# Designing a Minibinder Against a TetR Family Transcriptional Regulator

The target is a TetR family transcriptional regulator from Bacillales, and the sequence shown may be only one domain of it.

Target sequence: MTTAGTKRGSILSGALALFAERGFDATTVPMIAASAGVGAGTIYRYFENKEVLGNSLFQEYVGIFTETLRDEFPFDETVRNQFHHIFQSMIRFTIKEVHALYFIKTHSSAHFLDDVSHKCFQDLLDILRTFFDSGKEKKEIKELPSSALIAIVYGAFLELQRLVQIGELQPETKLVEDVEESIWDAVRLHA

Starting binder sequence, 65 residues: SKLEKLLRDLRRAIEEKGDDEDDLEEIYFDARRRFNSAFSLEEQEAWKRFKREFKRFVREKRRRQ

All structures here are modelled, and whether a mutation strengthens, weakens or preserves binding was judged by computation, not by experiment.

## 1. Phe29 to Leu

Problem: Phe29 lies in the binder's second helix. What happens if this aromatic side chain becomes the smaller, still greasy Leu?

Solution: The mutation is predicted to be neutral, and the parent sequence stays as it is. Phe29 packs against the target's Glu60, whereas Leu29 only grazes Glu60 and Arg8. Nearby, binder Glu26 loses its salt bridge with Arg8, while binder Asn36 gains a hydrogen bond to the backbone of the target's Gly63. Such gains may offset the losses.

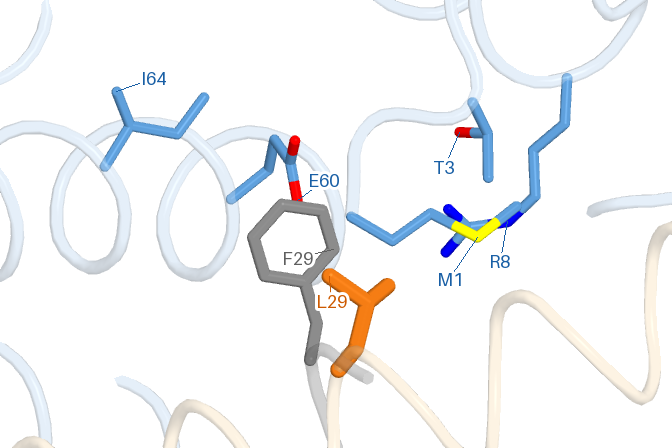
Phe29 to Leu in close-up, with the old side chain gray, the new one orange and the target's Met1, Thr3, Arg8, Glu60 and Ile64 blue. Dashes in these pictures mark polar contacts in a single prediction; only those that persist from model to model count as bonds in the text.

## 2. Leu41 to Phe

Problem: Leu41 sits in the loop between the binder's second and third helices. Can a larger, aromatic side chain take its place?

Solution: The calculation sees no real difference, so this mutation is not carried forward. Leu41 packs on the target's Phe75, and Phe41 does the same. Both side chains are hydrophobic, which probably explains why either suits an aromatic neighbor.

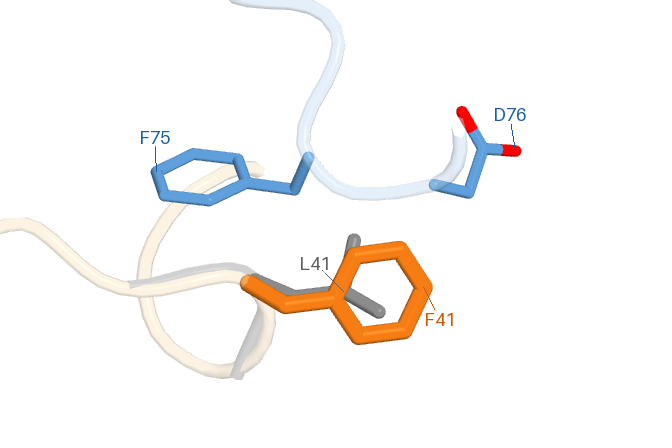
Leu41 to Phe in close-up, with the target's Phe75 and Asp76.

## 3. Glu26 to Ala with Phe29 to Leu

Problem: Leu29 returns, now joined by a mutation one helical turn earlier, where Glu26 becomes Ala. How does the binder fare without that negative charge?

Solution: Taken together, the two mutations are predicted to be neutral, and the parent sequence is kept. Glu26 packs on the target's Arg8 and forms a salt bridge with it; Ala26 has no steady target contact. Leu29 again makes only a faint contact with Arg8 and Glu60. The lost salt bridge would suggest a penalty, and the contacts do not show why none appears.

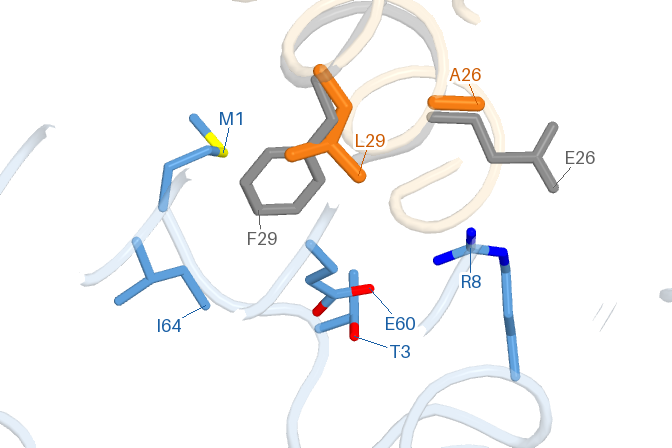
Glu26 to Ala and Phe29 to Leu in close-up, with the target's Met1, Thr3, Arg8, Glu60 and Ile64.

## 4. Phe35 to Asp

Problem: Phe35 is near the end of the second helix. What does a small, negatively charged side chain do there?

Solution: This mutation is strongly disfavored by the calculation, and the parent sequence is retained. Phe35 has only a slight contact with the target's Arg70, and the mutant cannot be placed with confidence, so its new contacts are unknown. Swapping a large hydrophobic group for a charged one is a likely cause, though so slight a contact does not account for the size of the drop.

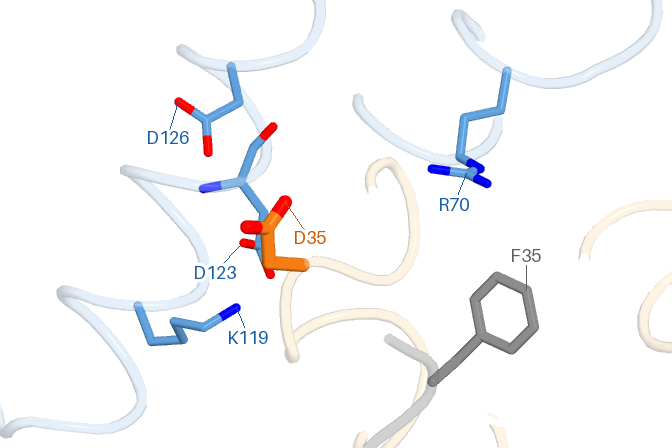
Phe35 to Asp, the mutant laid onto the earlier design's pose, with the target's Arg70, Lys119, Asp123 and Asp126.

## 5. Gln44 to Glu

Problem: Gln44 lies near the start of the third helix. Glu has nearly the same size but carries a negative charge. Does the charge matter?

Solution: It appears to, since the mutation is predicted to be deleterious and is dropped. Gln44 packs on the target's Phe75, while the model offers no reliable position for the Glu44 mutant. A full charge is probably less at ease than a neutral amide beside an aromatic ring.

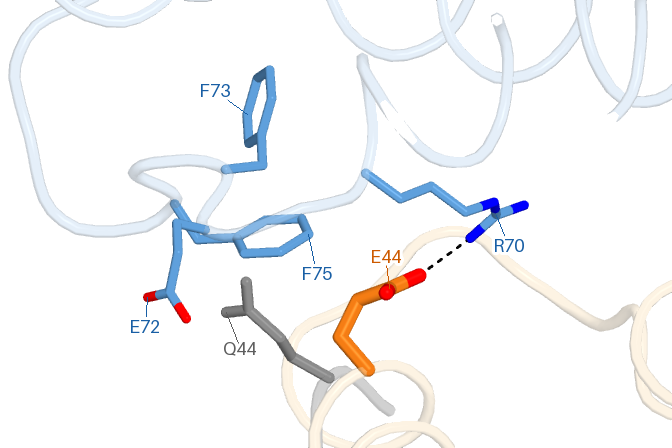
Gln44 to Glu in close-up, with the target's Arg70, Glu72, Phe73 and Phe75.

## 6. Trp47 to Leu

Problem: Trp47, in the third helix, is the binder's only tryptophan at this point. Can Leu stand in for it?

Solution: Leu47 is predicted to be neutral, and the parent sequence keeps its Trp. Trp47 packs on the target's Glu67 and hydrogen-bonds to Asp71. Leu47 cannot make that side-chain hydrogen bond, and packs on Arg70 instead. Elsewhere, binder Phe39 loses its packing on Arg70, Phe73 and Phe75, while binder Arg32 and Asn36 gain contacts. These exchanges may balance out.

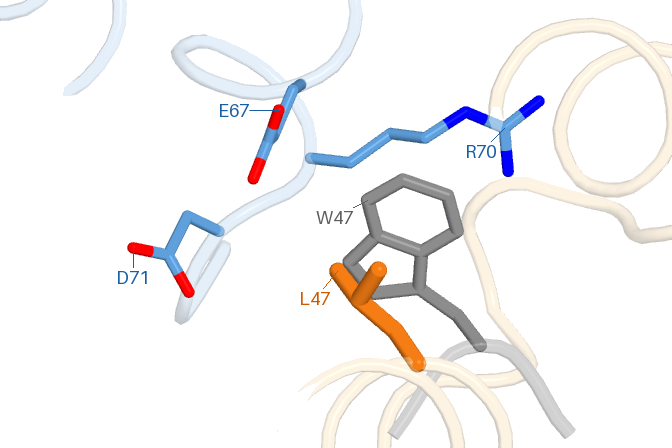
Trp47 to Leu in close-up, with the target's Glu67, Arg70 and Asp71.

## 7. Phe39 to Gln

Problem: Phe39 is in the loop before the third helix. What if it becomes polar Gln?

Solution: The predicted effect is strongly deleterious, and Phe39 remains. This Phe packs on five target residues: Arg70, Phe73, Phe75, Ile127 and Thr130. With Gln39 the modelled complex is too uncertain to read. An uncharged polar side chain is likely a poor substitute for an aromatic one in such largely hydrophobic company.

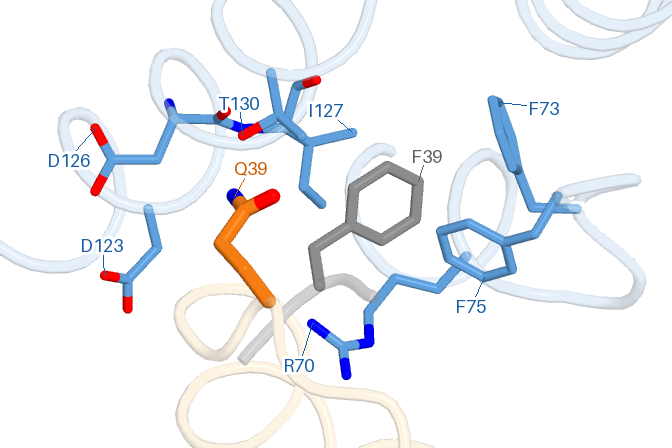
Phe39 to Gln, the mutant laid onto the earlier design's pose, with the target's Arg70, Phe73, Phe75, Asp123, Asp126, Ile127 and Thr130.

## 8. Asp22 to Ser with Glu26 to Lys

Problem: Two acidic residues of the second helix change at once, Asp22 to neutral Ser and Glu26 to positive Lys. How does the pair perform?

Solution: The pair is disfavored by the calculation, and neither mutation is kept. Asp22 hydrogen-bonds to the target's Thr6 and Tyr46 and packs on Arg8 as well, while Glu26 forms its salt bridge with Arg8. No trustworthy pose shows what replaces these contacts. Trading negative charge for positive near an arginine probably hurts, but the two mutations cannot be told apart here.

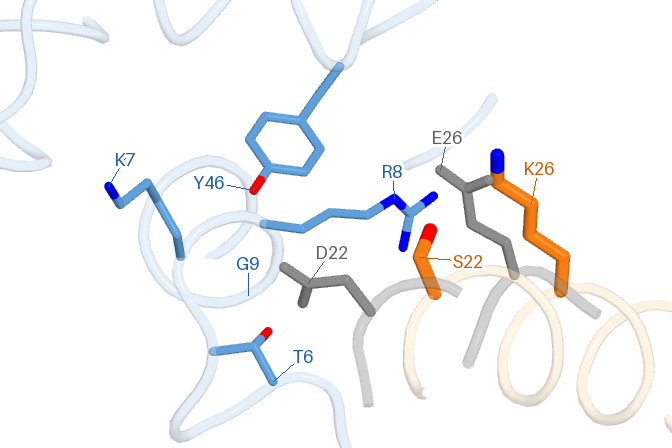
Asp22 to Ser and Glu26 to Lys, the mutant laid onto the earlier design's pose, with the target's Thr6, Lys7, Arg8, Gly9 and Tyr46.

## 9. Glu21 to Ala with Phe39 to Met

Problem: Phe39 now becomes Met, which is hydrophobic but not aromatic, while Glu21 in the second helix becomes Ala. Is greasiness enough at position 39?

Solution: This mutant is predicted to be far worse, so the parent sequence is unchanged. Glu21 has only a marginal contact with the target's Thr6, whereas Phe39 has its broad packing around Arg70, Phe73 and Phe75. The mutant's own contacts cannot be read with confidence. Losing the aromatic ring may be the larger factor, but no mutant tests Glu21 alone.

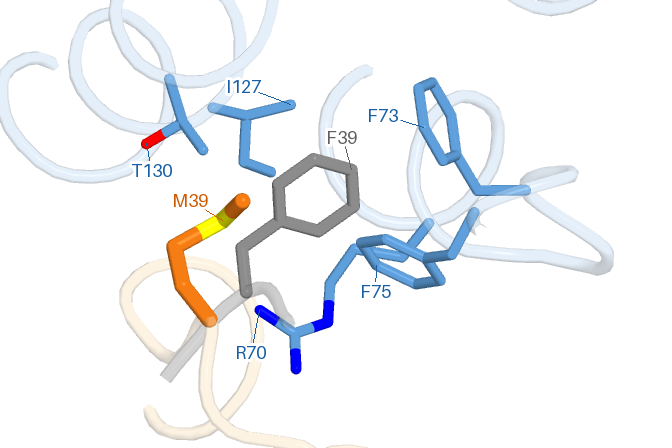
Phe39 to Met, the mutant laid onto the earlier design's pose, with the target's Arg70, Phe73, Phe75, Ile127 and Thr130.

## 10. Leu41 to Asp

Problem: Position 41 has already been tried with Phe. What does it make of a charged Asp?

Solution: Asp41 is strongly disfavored by the calculation, and Leu41 stays. The packing of Leu41 on the target's Phe75 has no visible replacement, because the mutant's pose is unreliable. Phe was neutral here, so the position seems to need a hydrophobic side chain, which Asp is not.

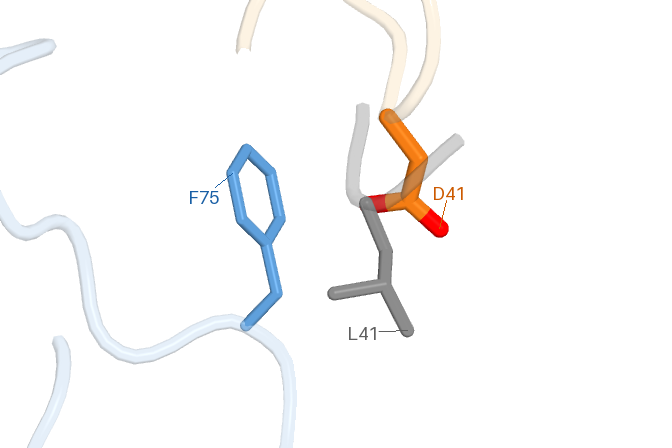
Leu41 to Asp, the mutant laid onto the earlier design's pose, with the target's Phe75.

## 11. Tyr28 to Trp

Problem: Tyr28, in the second helix, becomes Trp, a larger aromatic residue. What does the exchange bring?

Solution: The mutation is predicted to be beneficial, and Trp28 joins the parent sequence. Its own contacts do not explain this. Tyr28 packs on the target's Met1 and hydrogen-bonds to Glu67, while Trp28 makes only a light contact with Glu67. Around it, binder Phe35 now packs on Arg70, Arg32 packs on Glu67, and Asp22 hydrogen-bonds to the backbone of Arg8, though Phe39 loses its packing on Arg70, Phe73 and Phe75.

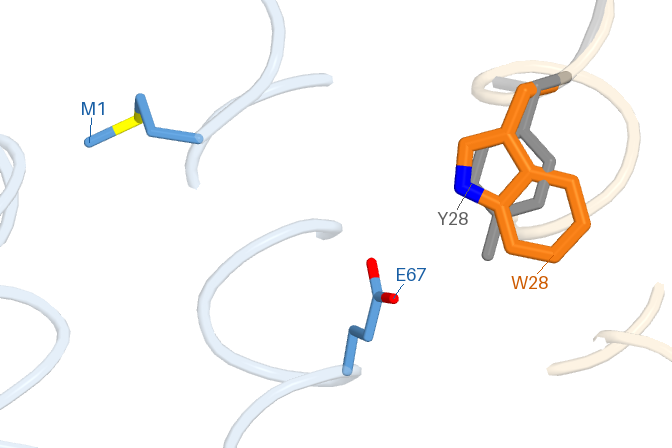
Tyr28 to Trp in close-up, with the target's Met1 and Glu67.

## 12. Ile14 to Val with Arg32 to Gln

Problem: With Trp28 in place, Ile14 in the first helix becomes Val, and Arg32 in the second helix becomes neutral Gln. What do these do together?

Solution: Together they are predicted to be strongly beneficial, and both enter the parent sequence beside Trp28. Position 14 has no steady target contact before or after. Arg32 packs on the target's Gly63, Ile64 and Glu67 and forms a salt bridge with Glu67; Gln32 keeps only the packing on Gly63. Meanwhile Trp28 gains a hydrogen bond to Glu67, and binder Lys51 a salt bridge with it. Removing Arg32's charge may free Glu67 for these partners, but the two mutations are never separated.

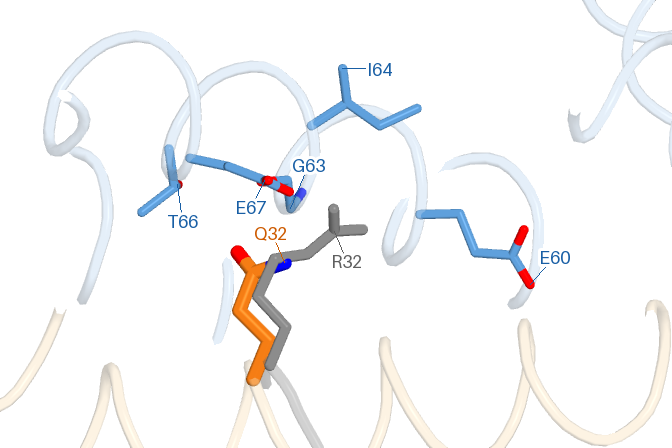
Arg32 to Gln in close-up, with the target's Glu60, Gly63, Ile64, Thr66 and Glu67.

## 13. Glu15 to Asp with Glu26 to Arg

Problem: Glu15, in the first helix, becomes the shorter Asp, and Glu26 becomes Arg. How does the new parent sequence take a reversed charge at position 26?

Solution: The calculation rates this mutant far worse, and neither mutation is adopted. Position 15 has no steady target contact either way. Glu26 pairs with the target's Arg8, while Arg26 leaves two positive charges close together, a probable source of repulsion. Binder Phe39 regains its packing on Arg70, Phe73 and Phe75, yet this does not rescue the result.

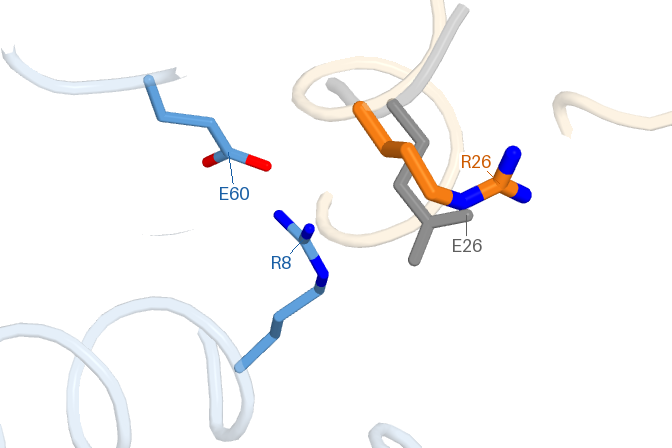
Glu26 to Arg in close-up, with the target's Arg8 and Glu60.

## 14. Lys17 to Tyr with Glu26 to Arg

Problem: Arg26 comes back with a different companion, Lys17 to Tyr at the end of the first helix. Does the company change the picture?

Solution: Again the outcome is predicted to be strongly deleterious, and the parent sequence holds. Residue 17 touches nothing steadily as Lys or as Tyr. Glu26's salt bridge with the target's Arg8 is gone, and Arg26 finds no steady contact of its own. Trp28 also loses its hydrogen bond to Glu67. Like charge at Arg8 is the likelier cause, though this pair alone cannot prove it.

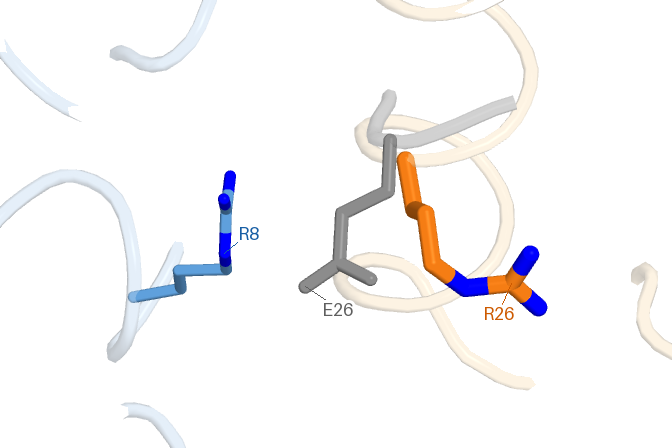
Glu26 to Arg in close-up, with the target's Arg8, from the mutant that also carries Lys17 to Tyr.

## 15. Glu26 to Arg

Problem: What does Arg26 do with no other mutation beside it?

Solution: On its own it is strongly disfavored by the calculation, so Glu26 is retained. The salt bridge with the target's Arg8 disappears and nothing steady replaces it. Binder Asp22 loses its hydrogen bond to Thr6, and Trp28 its bond to Glu67. Gln32 does gain a hydrogen bond to Glu67, without rescuing the design. A positive side chain facing a positive target residue is the plausible reason.

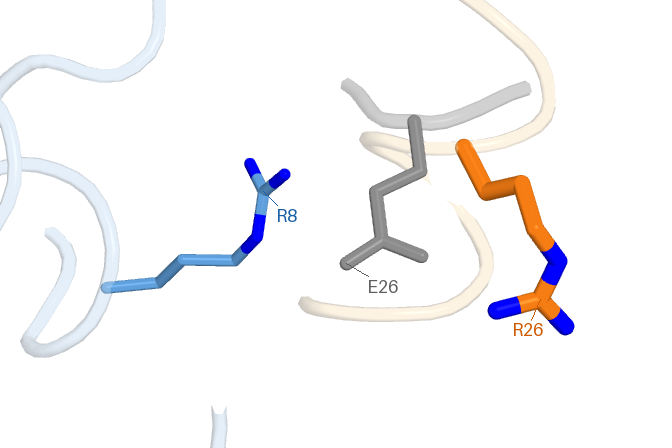
Glu26 to Arg as a single mutation in close-up, with the target's Arg8.

## 16. Glu26 to Arg with Arg62 to Lys

Problem: Arg62, near the end of the third helix, becomes Lys, which keeps its positive charge, while Glu26 becomes Arg. Does the pair behave differently?

Solution: It is predicted to be far worse than the parent sequence, which is kept. Position 62 has no steady target contact in either form, and Arg26 has none in place of Glu26's salt bridge with Arg8. Binder Phe29 newly packs on the target's Thr3, but Asp22 loses its contacts with Thr6 and Arg8. The drop resembles that of Arg26 alone, so Lys62 probably adds little.

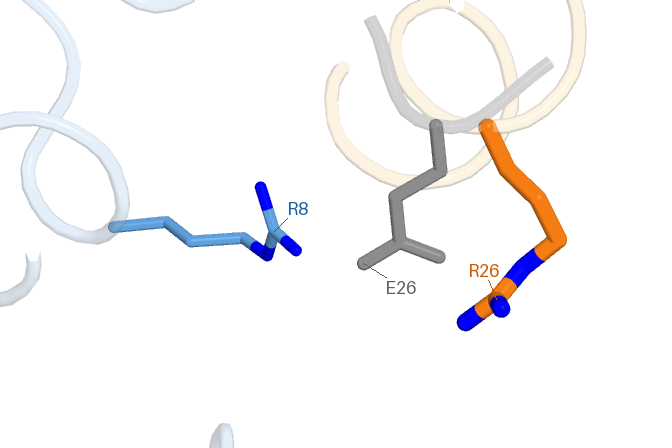
Glu26 to Arg in close-up, with the target's Arg8, from the mutant that also carries Arg62 to Lys.

## 17. Glu15 to Asp with Phe39 to His

Problem: His is aromatic but more polar than Phe. Can it serve at position 39, alongside Asp at position 15?

Solution: This combination is predicted to be strongly deleterious, and Phe39 stays. In the current parent sequence, Phe39's listed contact is a hydrogen bond from its backbone to the target's Arg70, which any residue could in principle make. No confident pose shows what His39 does instead. The contacts therefore leave the drop unexplained, and Glu15 to Asp is not isolated.

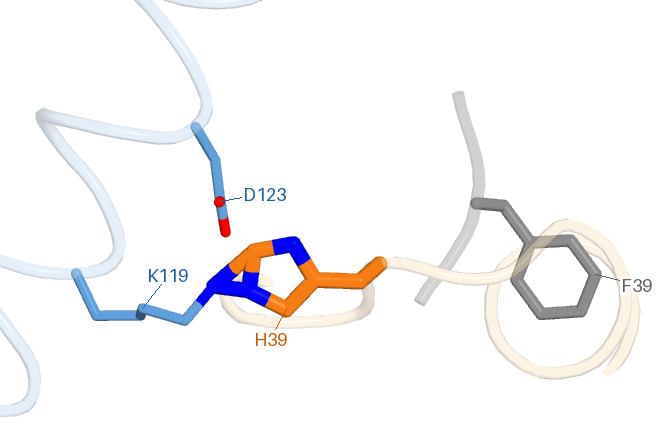
Phe39 to His in close-up, with the target's Lys119 and Asp123.

## 18. Glu26 to Arg with Glu43 to Asp

Problem: Glu43, in the loop before the third helix, becomes Asp, keeping its charge on a shorter side chain, and Glu26 becomes Arg. What is the verdict on this pair?

Solution: The pair is predicted to be deleterious, if less severely than Arg26 alone, and the parent sequence stands. Residue 43 has no steady target contact before or after. Arg26 still packs on the target's Arg8, but as a like charge instead of a salt-bridge partner, which likely costs binding in the model. Why the penalty is milder is not clear from the contacts.

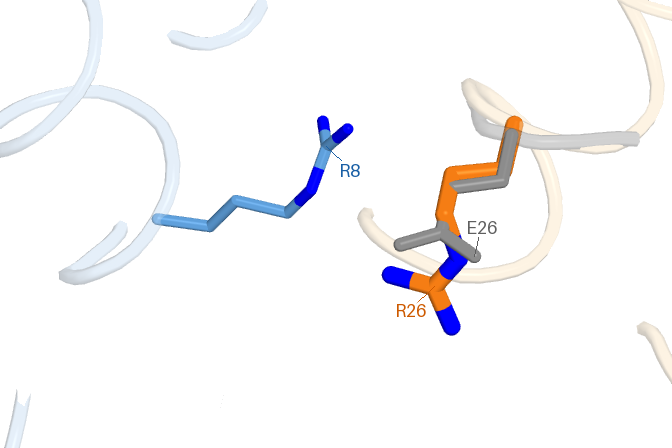
Glu26 to Arg in close-up, with the target's Arg8, from the mutant that also carries Glu43 to Asp.

## The best design and what this target wants

The overall best is the parent sequence carrying Ile14 to Val, Tyr28 to Trp and Arg32 to Gln. It is predicted to be far better than the starting design.

Final binder sequence: SKLEKLLRDLRRAVEEKGDDEDDLEEIWFDAQRRFNSAFSLEEQEAWKRFKREFKRFVREKRRRQ

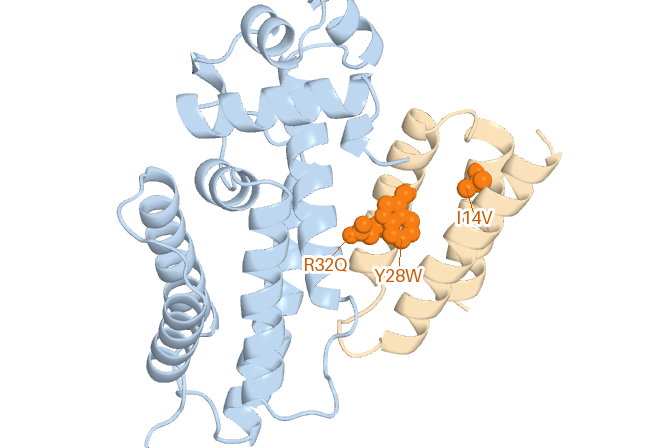
The whole final complex, with the target pale blue, the binder pale orange and the side chains that differ from the start shown as orange spheres.

The predictions favor an acidic residue at binder position 26, facing the target's Arg8. Arg there is disfavored every time, including alone. Ala was neutral in the starting design, together with Leu29, so a positive charge seems worse than no charge. Asp22 also meets Thr6 and Arg8, but its value was never tested separately.

Position 28 favors Trp over Tyr. Position 32 appears to suit neutral Gln, though that gain came together with Val14 and cannot be assigned to either.

Around the target's Arg70, Phe73 and Phe75, the predictions favor hydrophobic side chains. Position 41 accepts Leu or Phe but not Asp, and position 35 also disfavors Asp. Phe is the safest choice at position 39: Gln fails alone, while Met and His fail in company with other mutations. Position 44 favors neutral Gln over Glu.

Positions 29 and 47 look more forgiving, since Leu is neutral at both in the starting design. Lys51, never mutated, forms salt bridges with the target's Glu67 and Asp71 and is reasonable to keep. Above all, the predictions advise against positive charge beside Arg8 and negative charge at positions 35, 41 and 44.